Researcher: An aspartate, with a glutamate two positions to either side, marks this site on a GNAT family acetyltransferase from Cytophagales.

The target is: MKQLVYTTLHGPQEIKQLLALQQRNLPVNISTSEAHEQGFVTVEHDFELMQAMNSTEAHIIAKDGDTVVGYCLVMLESFQDRIPVLQPMFDLFGNLSYRQKPLSDYCFFVMGQVCIDKAYRGQGVFDGMYAQLGQVYGSKYDFVVTEVATRNQRSIKAHARVGFQLLHQYTDPRGEAWDIILWDF

The starting nanobody, numbered sequentially, is: QVQLVESGGGLVQAGDSLRLSCAASGRTFEYQSMGWFRQALGKEREFVAVIRWDGGSTYYTDSVKGRFTISRDNAKNTVYLQMNSLKPEDTAVYYCARVFAIIPDGSNQERYAAYWGQGTQVTVSS

This is the structural model for those sequences.
Amino acid sequence: MKQLVYTTLHGPQEIKQLLALQQRNLPVNISTSEAHEQGFVTVEHDFELMQAMNSTEAHIIAKDGDTVVGYCLVMLESFQDRIPVLQPMFDLFGNLSYRQKPLSDYCFFVMGQVCIDKAYRGQGVFDGMYAQLGQVYGSKYDFVVTEVATRNQRSIKAHARVGFQLLHQYTDPRGEAWDIILWDF
Amino acid sequence: QVQLVESGGGLVQAGDSLRLSCAASGRTFEYQSMGWFRQALGKEREFVAVIRWDGGSTYYTDSVKGRFTISRDNAKNTVYLQMNSLKPEDTAVYYCARVFAIIPDGSNQERYAAYWGQGTQVTVSS
């Protein structure tokens, strides 16, 4: 069994590989409902945005040798104006509490997108990347937040296995139900 | 920081072609995805076409598929919109923008756009 390396993203060559992986794993037929159900890749970031996000806090990657085969995007709230699909979630943050304190009292980041190369699914890459994310950021941040379509039970269960708990549920303007989930480090 | 200037608009007849250009300033154009948007009088700005930073993907709104082609020349810091078989419905101010992220089906694509140019008017008479 080949051992994958879980680490932070370094340099422009790994950014190019990440973006190529993102492109290859866009939902087939560009189906909005299927993309929401999978809870995976829904957008193609440009190189400069990806580099800016990584320079602020590095993304987590899984590598097979020198090849990027999976990633978790680390996204700070300061990027919300450039990634407006997250705006409804950030708007909700002002009304949310965790352990009876406003969410704004905490130091946290968003997992913006998780993606795994088709050939590497079912091999523990998801869990390995989140373990690395917790190892790198767990002493610096209180928790990580992400959102998953409520109908995407596979993703909900996978995140629960990592340690995510339900923080809030809401329905977006299109009628899709979402779970906002939090992993307390 | 990117500044964008559109050109190539004008008054044409239905069935004619036009080519719009968007000149970008700055040193990072080749790392930025780009798009064309349009706003007809009394309507909201709508997505027309986007192109990936490396030219690897293009996406179009349904009403222009097969008629419009987006392209880029990174050596000239320029993105183009070739508009063929123009219809009166294509009458609008056309804007170029940097697109931080592409939505493949185009939904809400304008929300990912920034550094808007001043626009160029395209008028298609019947």

Modeller: That is the target's D46, between E44 and E48. All structures and outcomes here are computed predictions, plausible but untested.

Researcher: The first step is Y31E with Q32F, in the nanobody's CDR1. What happens?

Modeller: Y31 lies against the target's F47 and E48, pairing backbone to backbone, and Q32 hydrogen-bonds to E48. The variant is a better predicted binder and becomes the working design. E31 keeps the backbone pairing, F32 rests on E48, and the binder's T28 loses E48. These contacts don't explain the gain.

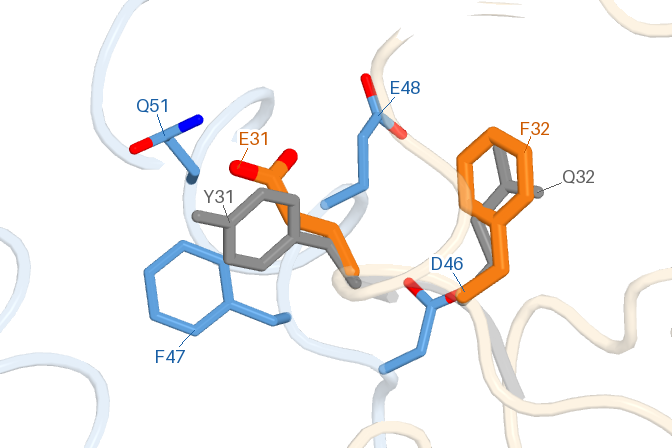
Y31E and Q32F beside target D46, F47, E48 and Q51, with old side chains gray, new ones orange and the target blue. Here and below, any dashes link polar atoms that lie close in one sampled model; the text follows the consensus of the predictions, so the two can differ.

Researcher: And R52N and Y59V in CDR2, with F100Y in CDR3?

Modeller: R52 reaches the target's L19, Q23 and E44, Y59 hydrogen-bonds to E44, and F100 pairs with D46's backbone and leans on R82. This is a better predicted binder, so all three carry into the working design. N52 hydrogen-bonds to E44, V59 makes no lasting contact, and Y100 keeps its partners. The binder's P104 moves from L26 to P27 and T42. Smaller CDR2 residues may let the loops settle, though no replacement is isolated.

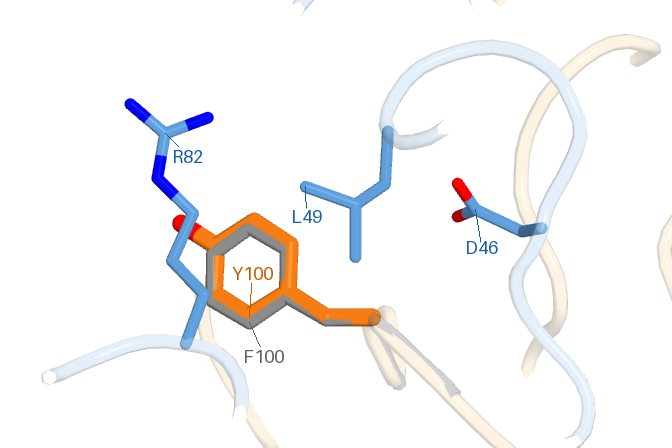
F100Y near target D46, L49 and R82.

Researcher: What about F32L and G56S?

Modeller: F32 rests on the target's E48, and G56's backbone hydrogen-bonds to Q23. The result is a comparable predicted binder, and the working design stands. L32 still covers E48 and S56 bonds to Q23, which probably preserves both roles.

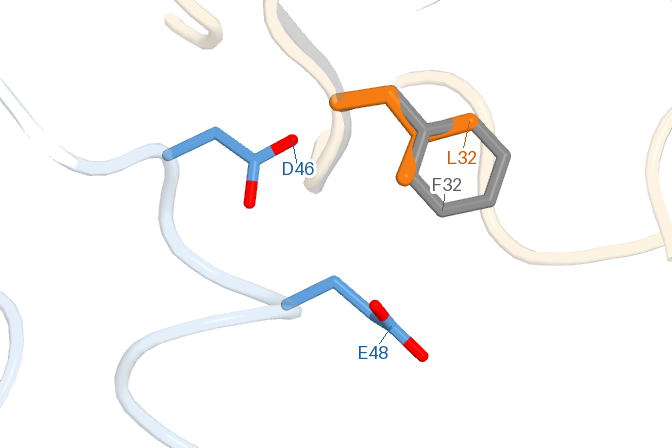
F32L near target D46 and E48.

Researcher: E31H with Y112V?

Modeller: E31 pairs with the target's F47 and E48. Y112, in CDR3, lies on I83 and P84 and hydrogen-bonds to V85's backbone. The pair yields a poorer predicted binder and is dropped. H31 keeps the pairing, but V112 touches only P84, and the binder's R98 loses its salt bridge to E48. Valine may be too short for this hydrophobic patch.

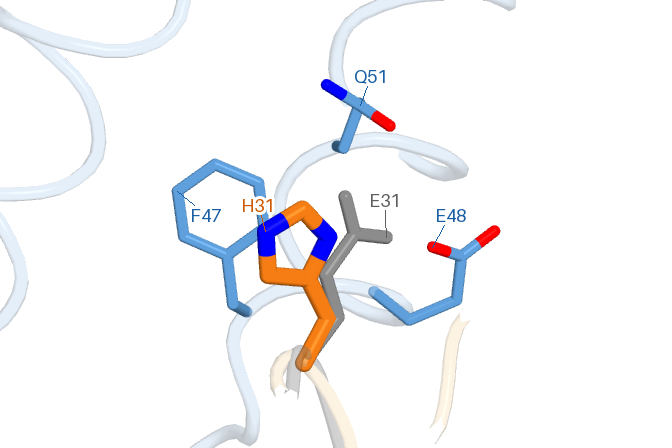
E31H near target F47, E48 and Q51.

Researcher: Suppose we combine G56S, V59Y and I103P.

Modeller: G56 bonds to the target's Q23, V59 has no steady partner, and I103, in CDR3, sits on V43. That is a much poorer predicted binder. S56 bonds to Q23 and Y59 regains E44, but P103 only grazes T42 and V43, and the binder's R98 nears the like-charged R82. Lost packing and repulsion may both contribute.

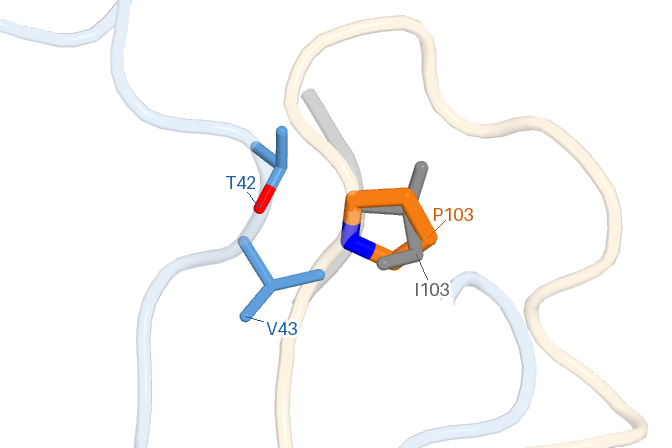
I103P near target T42 and V43.

Researcher: And G56S and I103P with Q109M?

Modeller: G56 and I103 meet the target's Q23 and V43, while Q109 has no regular contact. This is about as good a predicted binder, and the working design stays. S56 holds Q23 through backbone and side chain, and M109 finds no partner. P103 skims the surface, but the binder's A101 and Y112 close onto V43, perhaps compensating.

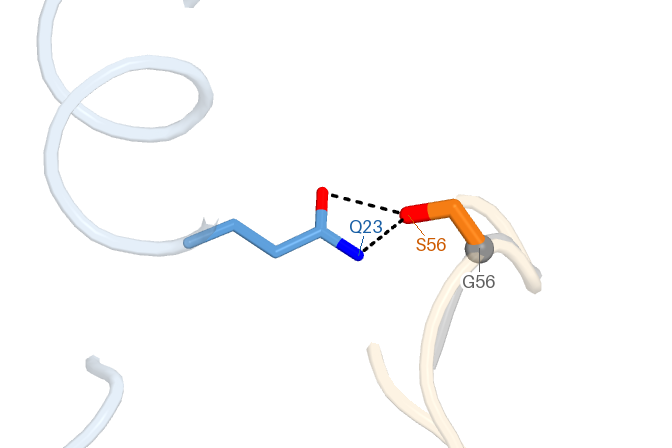
G56S near target Q23.

Researcher: What of I103P with R111K?

Modeller: I103 covers the target's V43, and R111 lies on P84. Here we get a far poorer predicted binder. K111 keeps P84, but P103 merely brushes T42, and CDR1 loses backbone bonds to D46 and E48. The change seems to spread across the interface.

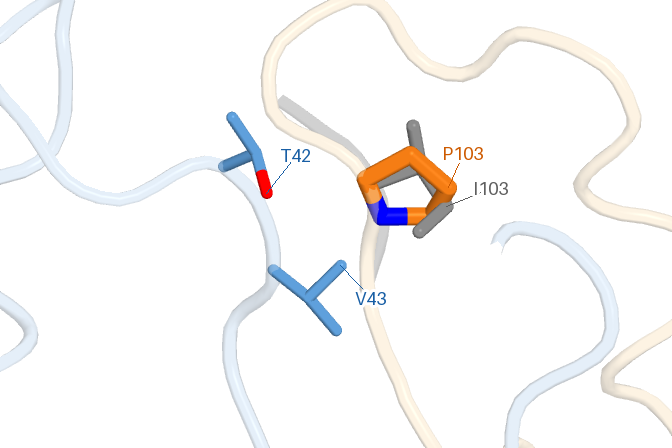
I103P beside target T42 and V43.

Researcher: F32L together with I103P?

Modeller: F32 rests on the target's E48, I103 on V43. The combination is a poorer predicted binder. L32 keeps E48, and A101 and Y112 again cover V43 in proline's stead, but R98 stops packing against E48. Both replacements appeared in neutral steps, so their cost apparently depends on their company.

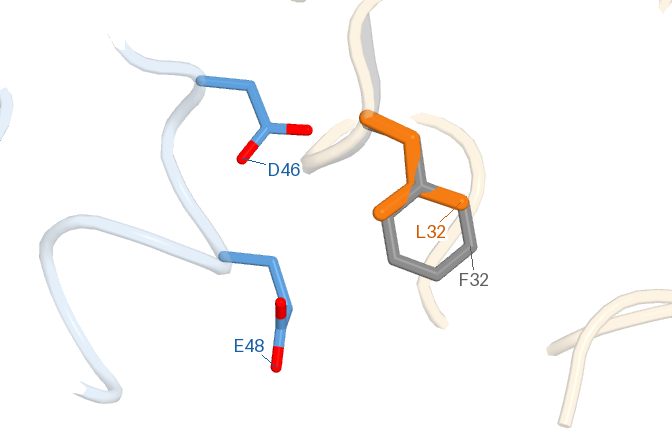
F32L beside target D46 and E48.

Researcher: How do F32S, G56S and Y112E fare?

Modeller: The old residues touch the target's E48, Q23 and the I83 to V85 patch, respectively. A much poorer predicted binder results. S32 hydrogen-bonds to E48, S56 hardly reaches Q23, and E112 keeps P84 and V85 but loses I83. The binder's Y100 also loses its backbone pairing with D46. A carboxylate probably suits that hydrophobic patch badly.

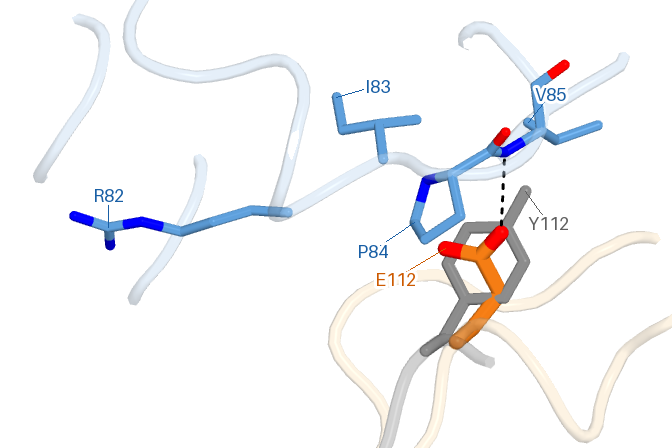
Y112E near target R82, I83, P84 and V85.

Researcher: R98H and Y112D?

Modeller: R98, in CDR3, forms salt bridges with the target's D46 and E48, and Y112 covers I83 and P84. This is a far poorer predicted binder, with no reliable placement from which to read contacts. Histidine is shorter and mostly neutral, so it plausibly cannot bridge those acids, while aspartate offers little hydrophobic surface.

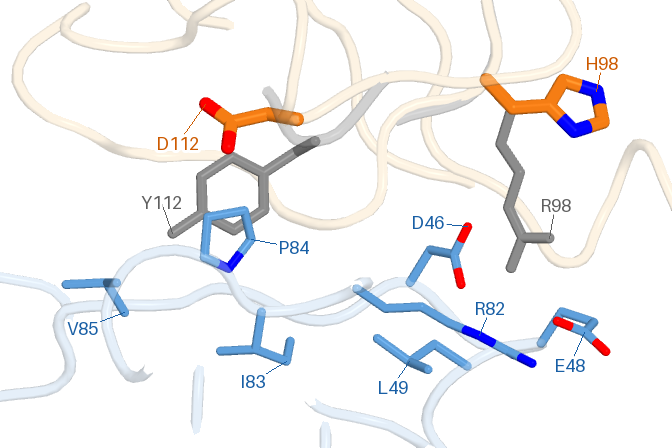
Y112D and R98H, overlaid on the earlier pose, near target D46, E48, I83 and P84.

Researcher: What about A101K with I102H?

Modeller: A101 lightly touches the target from V43 to D46, and I102 pairs with E44's backbone. The variant is a much poorer predicted binder, and its position is uncertain. Lysine may be too large where CDR3 runs so close to the target, though histidine could contribute.

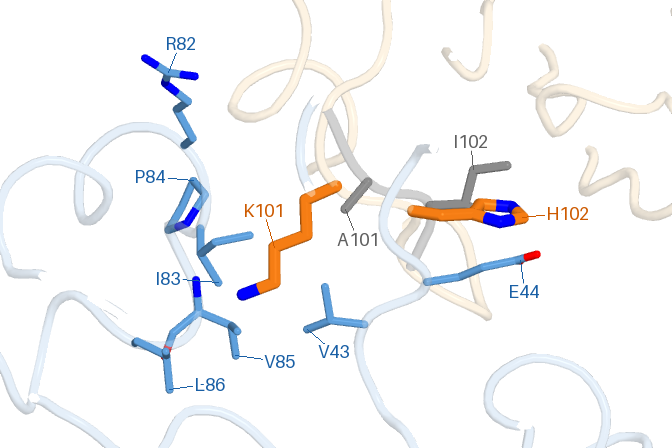
A101K and I102H, overlaid on the earlier pose, near target V43, E44 and R82 to L86.

Researcher: F32Y, I102F and S107D?

Modeller: F32 rests on the target's E48, I102 pairs with E44, and S107 grazes R174. Together they make a far poorer predicted binder. Y32 keeps E48, F102 keeps the pairing and adds packing on E44, and D107 has no stable partner. The contacts leave so large a drop unexplained.

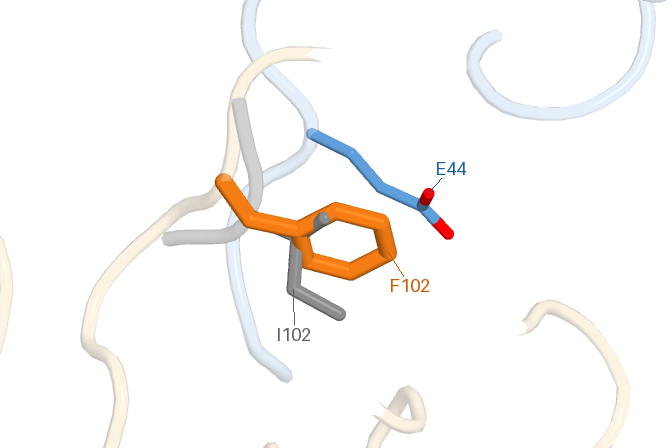
I102F near target E44.

Researcher: And F32K with Y112M?

Modeller: F32 lies on the target's E48, while Y112 covers I83 and P84 and bonds to V85. This one is a poorer predicted binder. K32 gains a salt bridge to E48, but the binder's E31 nears that same acid and R98 stops packing on it. M112 covers the patch without the hydrogen bond. These losses may outweigh the new charge pair.

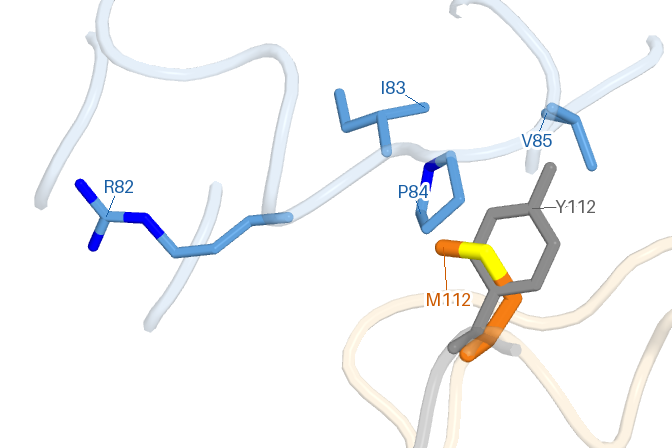
Y112M near target R82, I83, P84 and V85.

Researcher: R98E and Y100I?

Modeller: R98 bridges the target's D46 and E48, and Y100 meets D46 and R82. Out comes a much poorer predicted binder, with no dependable docking. Glutamate would face two acids and probably be repelled, though isoleucine's share is unknown.

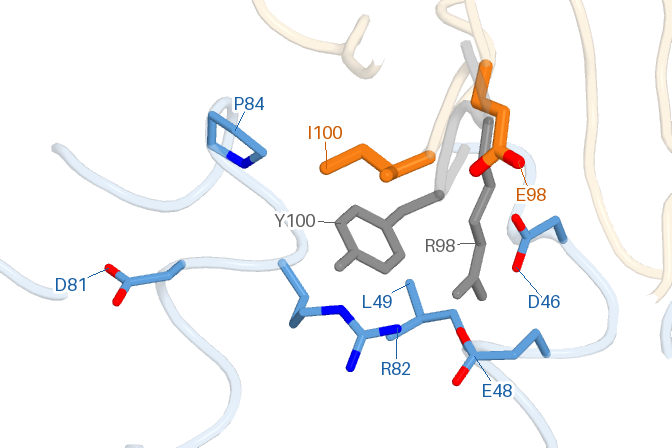
Y100I and R98E near target D46, E48, L49, D81, R82 and P84.

Researcher: G56L with R98L?

Modeller: G56 bonds to the target's Q23, and R98 to D46 and E48. This too is a far poorer predicted binder, without a trustworthy pose. Leucine cannot offset those acids, so losing the positive charge is a likely cause, as in the other variants at 98.

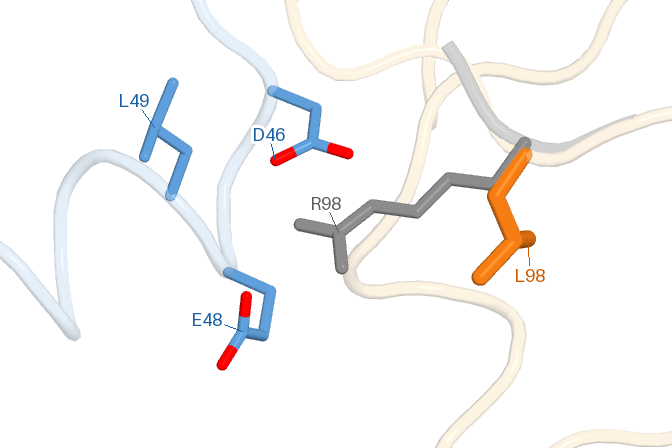
R98L, overlaid on the earlier pose, near target D46, E48 and L49.

Researcher: What do E31Q, N52R and I102V do?

Modeller: E31 pairs with the target's F47 and E48, while N52 and I102 bond to E44. They give a much poorer predicted binder. Q31 and V102 keep their backbone bonds, and R52 regains L19, Q23 and E44. However, the binder's W53 loses K16, R111 loses P84 and Y112 loses I83. The long arginine may shift the fit, consistent with the earlier gain when it was among the residues replaced.

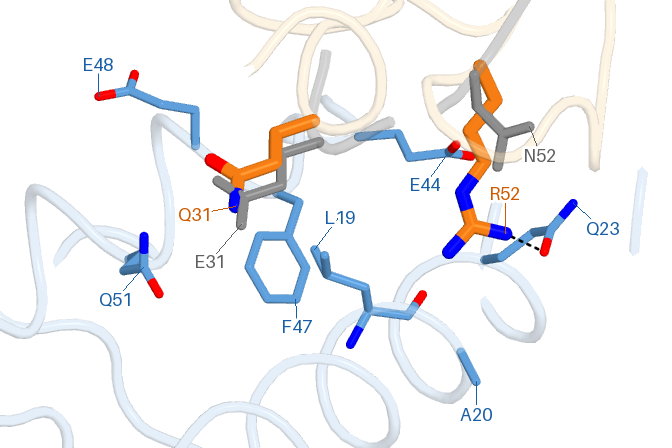
E31Q and N52R near target L19, Q23, E44, F47 and E48.

Researcher: G56L, I103F and Y112W?

Modeller: The old residues meet the target's Q23, V43 and the I83 to V85 patch. The variant is a poorer predicted binder. L56 loses Q23, F103 keeps V43, and W112 reaches I83, V85 and L86 without the hydrogen bond. The binder's Y100 and R111 lose R82 and P84, so extra bulk may displace neighbours.

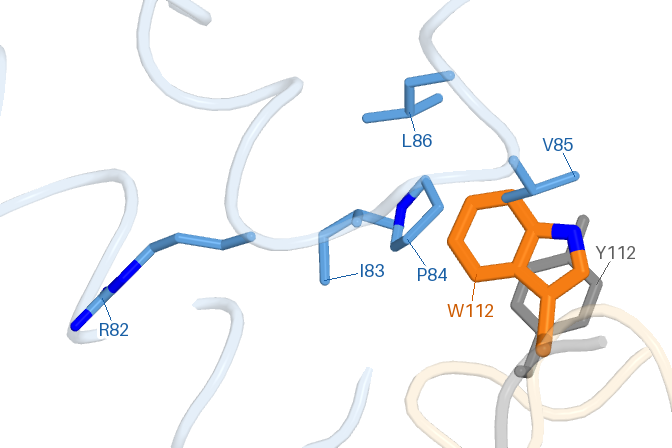
Y112W near target R82 to L86.

Researcher: Which design is best overall?

Modeller: The working design from the second step, with Y31E, Q32F, R52N, Y59V and F100Y. It is a better predicted binder than the start, with a confidently modelled interface.

Its sequence is: QVQLVESGGGLVQAGDSLRLSCAASGRTFEEFSMGWFRQALGKEREFVAVINWDGGSTVYTDSVKGRFTISRDNAKNTVYLQMNSLKPEDTAVYYCARVYAIIPDGSNQERYAAYWGQGTQVTVSS

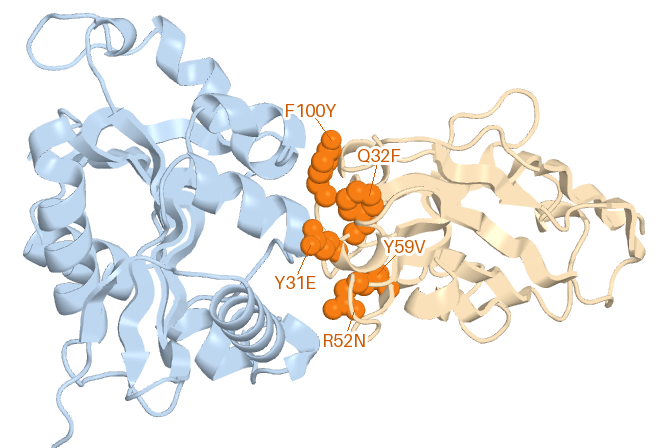
The final complex, target pale blue and binder pale orange, with changed side chains as orange spheres.

Researcher: What does this target want from a binder?

Modeller: The predictions favor backbone pairing along the target's E44 to E48, through binder positions 31, 33, 100 and 102, with arginine at 98 bridging D46 and E48. They favor phenylalanine or possibly leucine at 32, a compact polar residue at 52, a small one at 101, and isoleucine at 103 over V43. Tyrosine at 112 supplies both hydrophobic cover and a hydrogen bond. W53 lies against K16, L19 and F47 in the final model, though it was never varied.

They disfavor removing the charge at 98, acids at 112, extra bulk at 101 and 102 and, in most combinations, proline at 103. Since replacements always came in groups, each preference is an inference.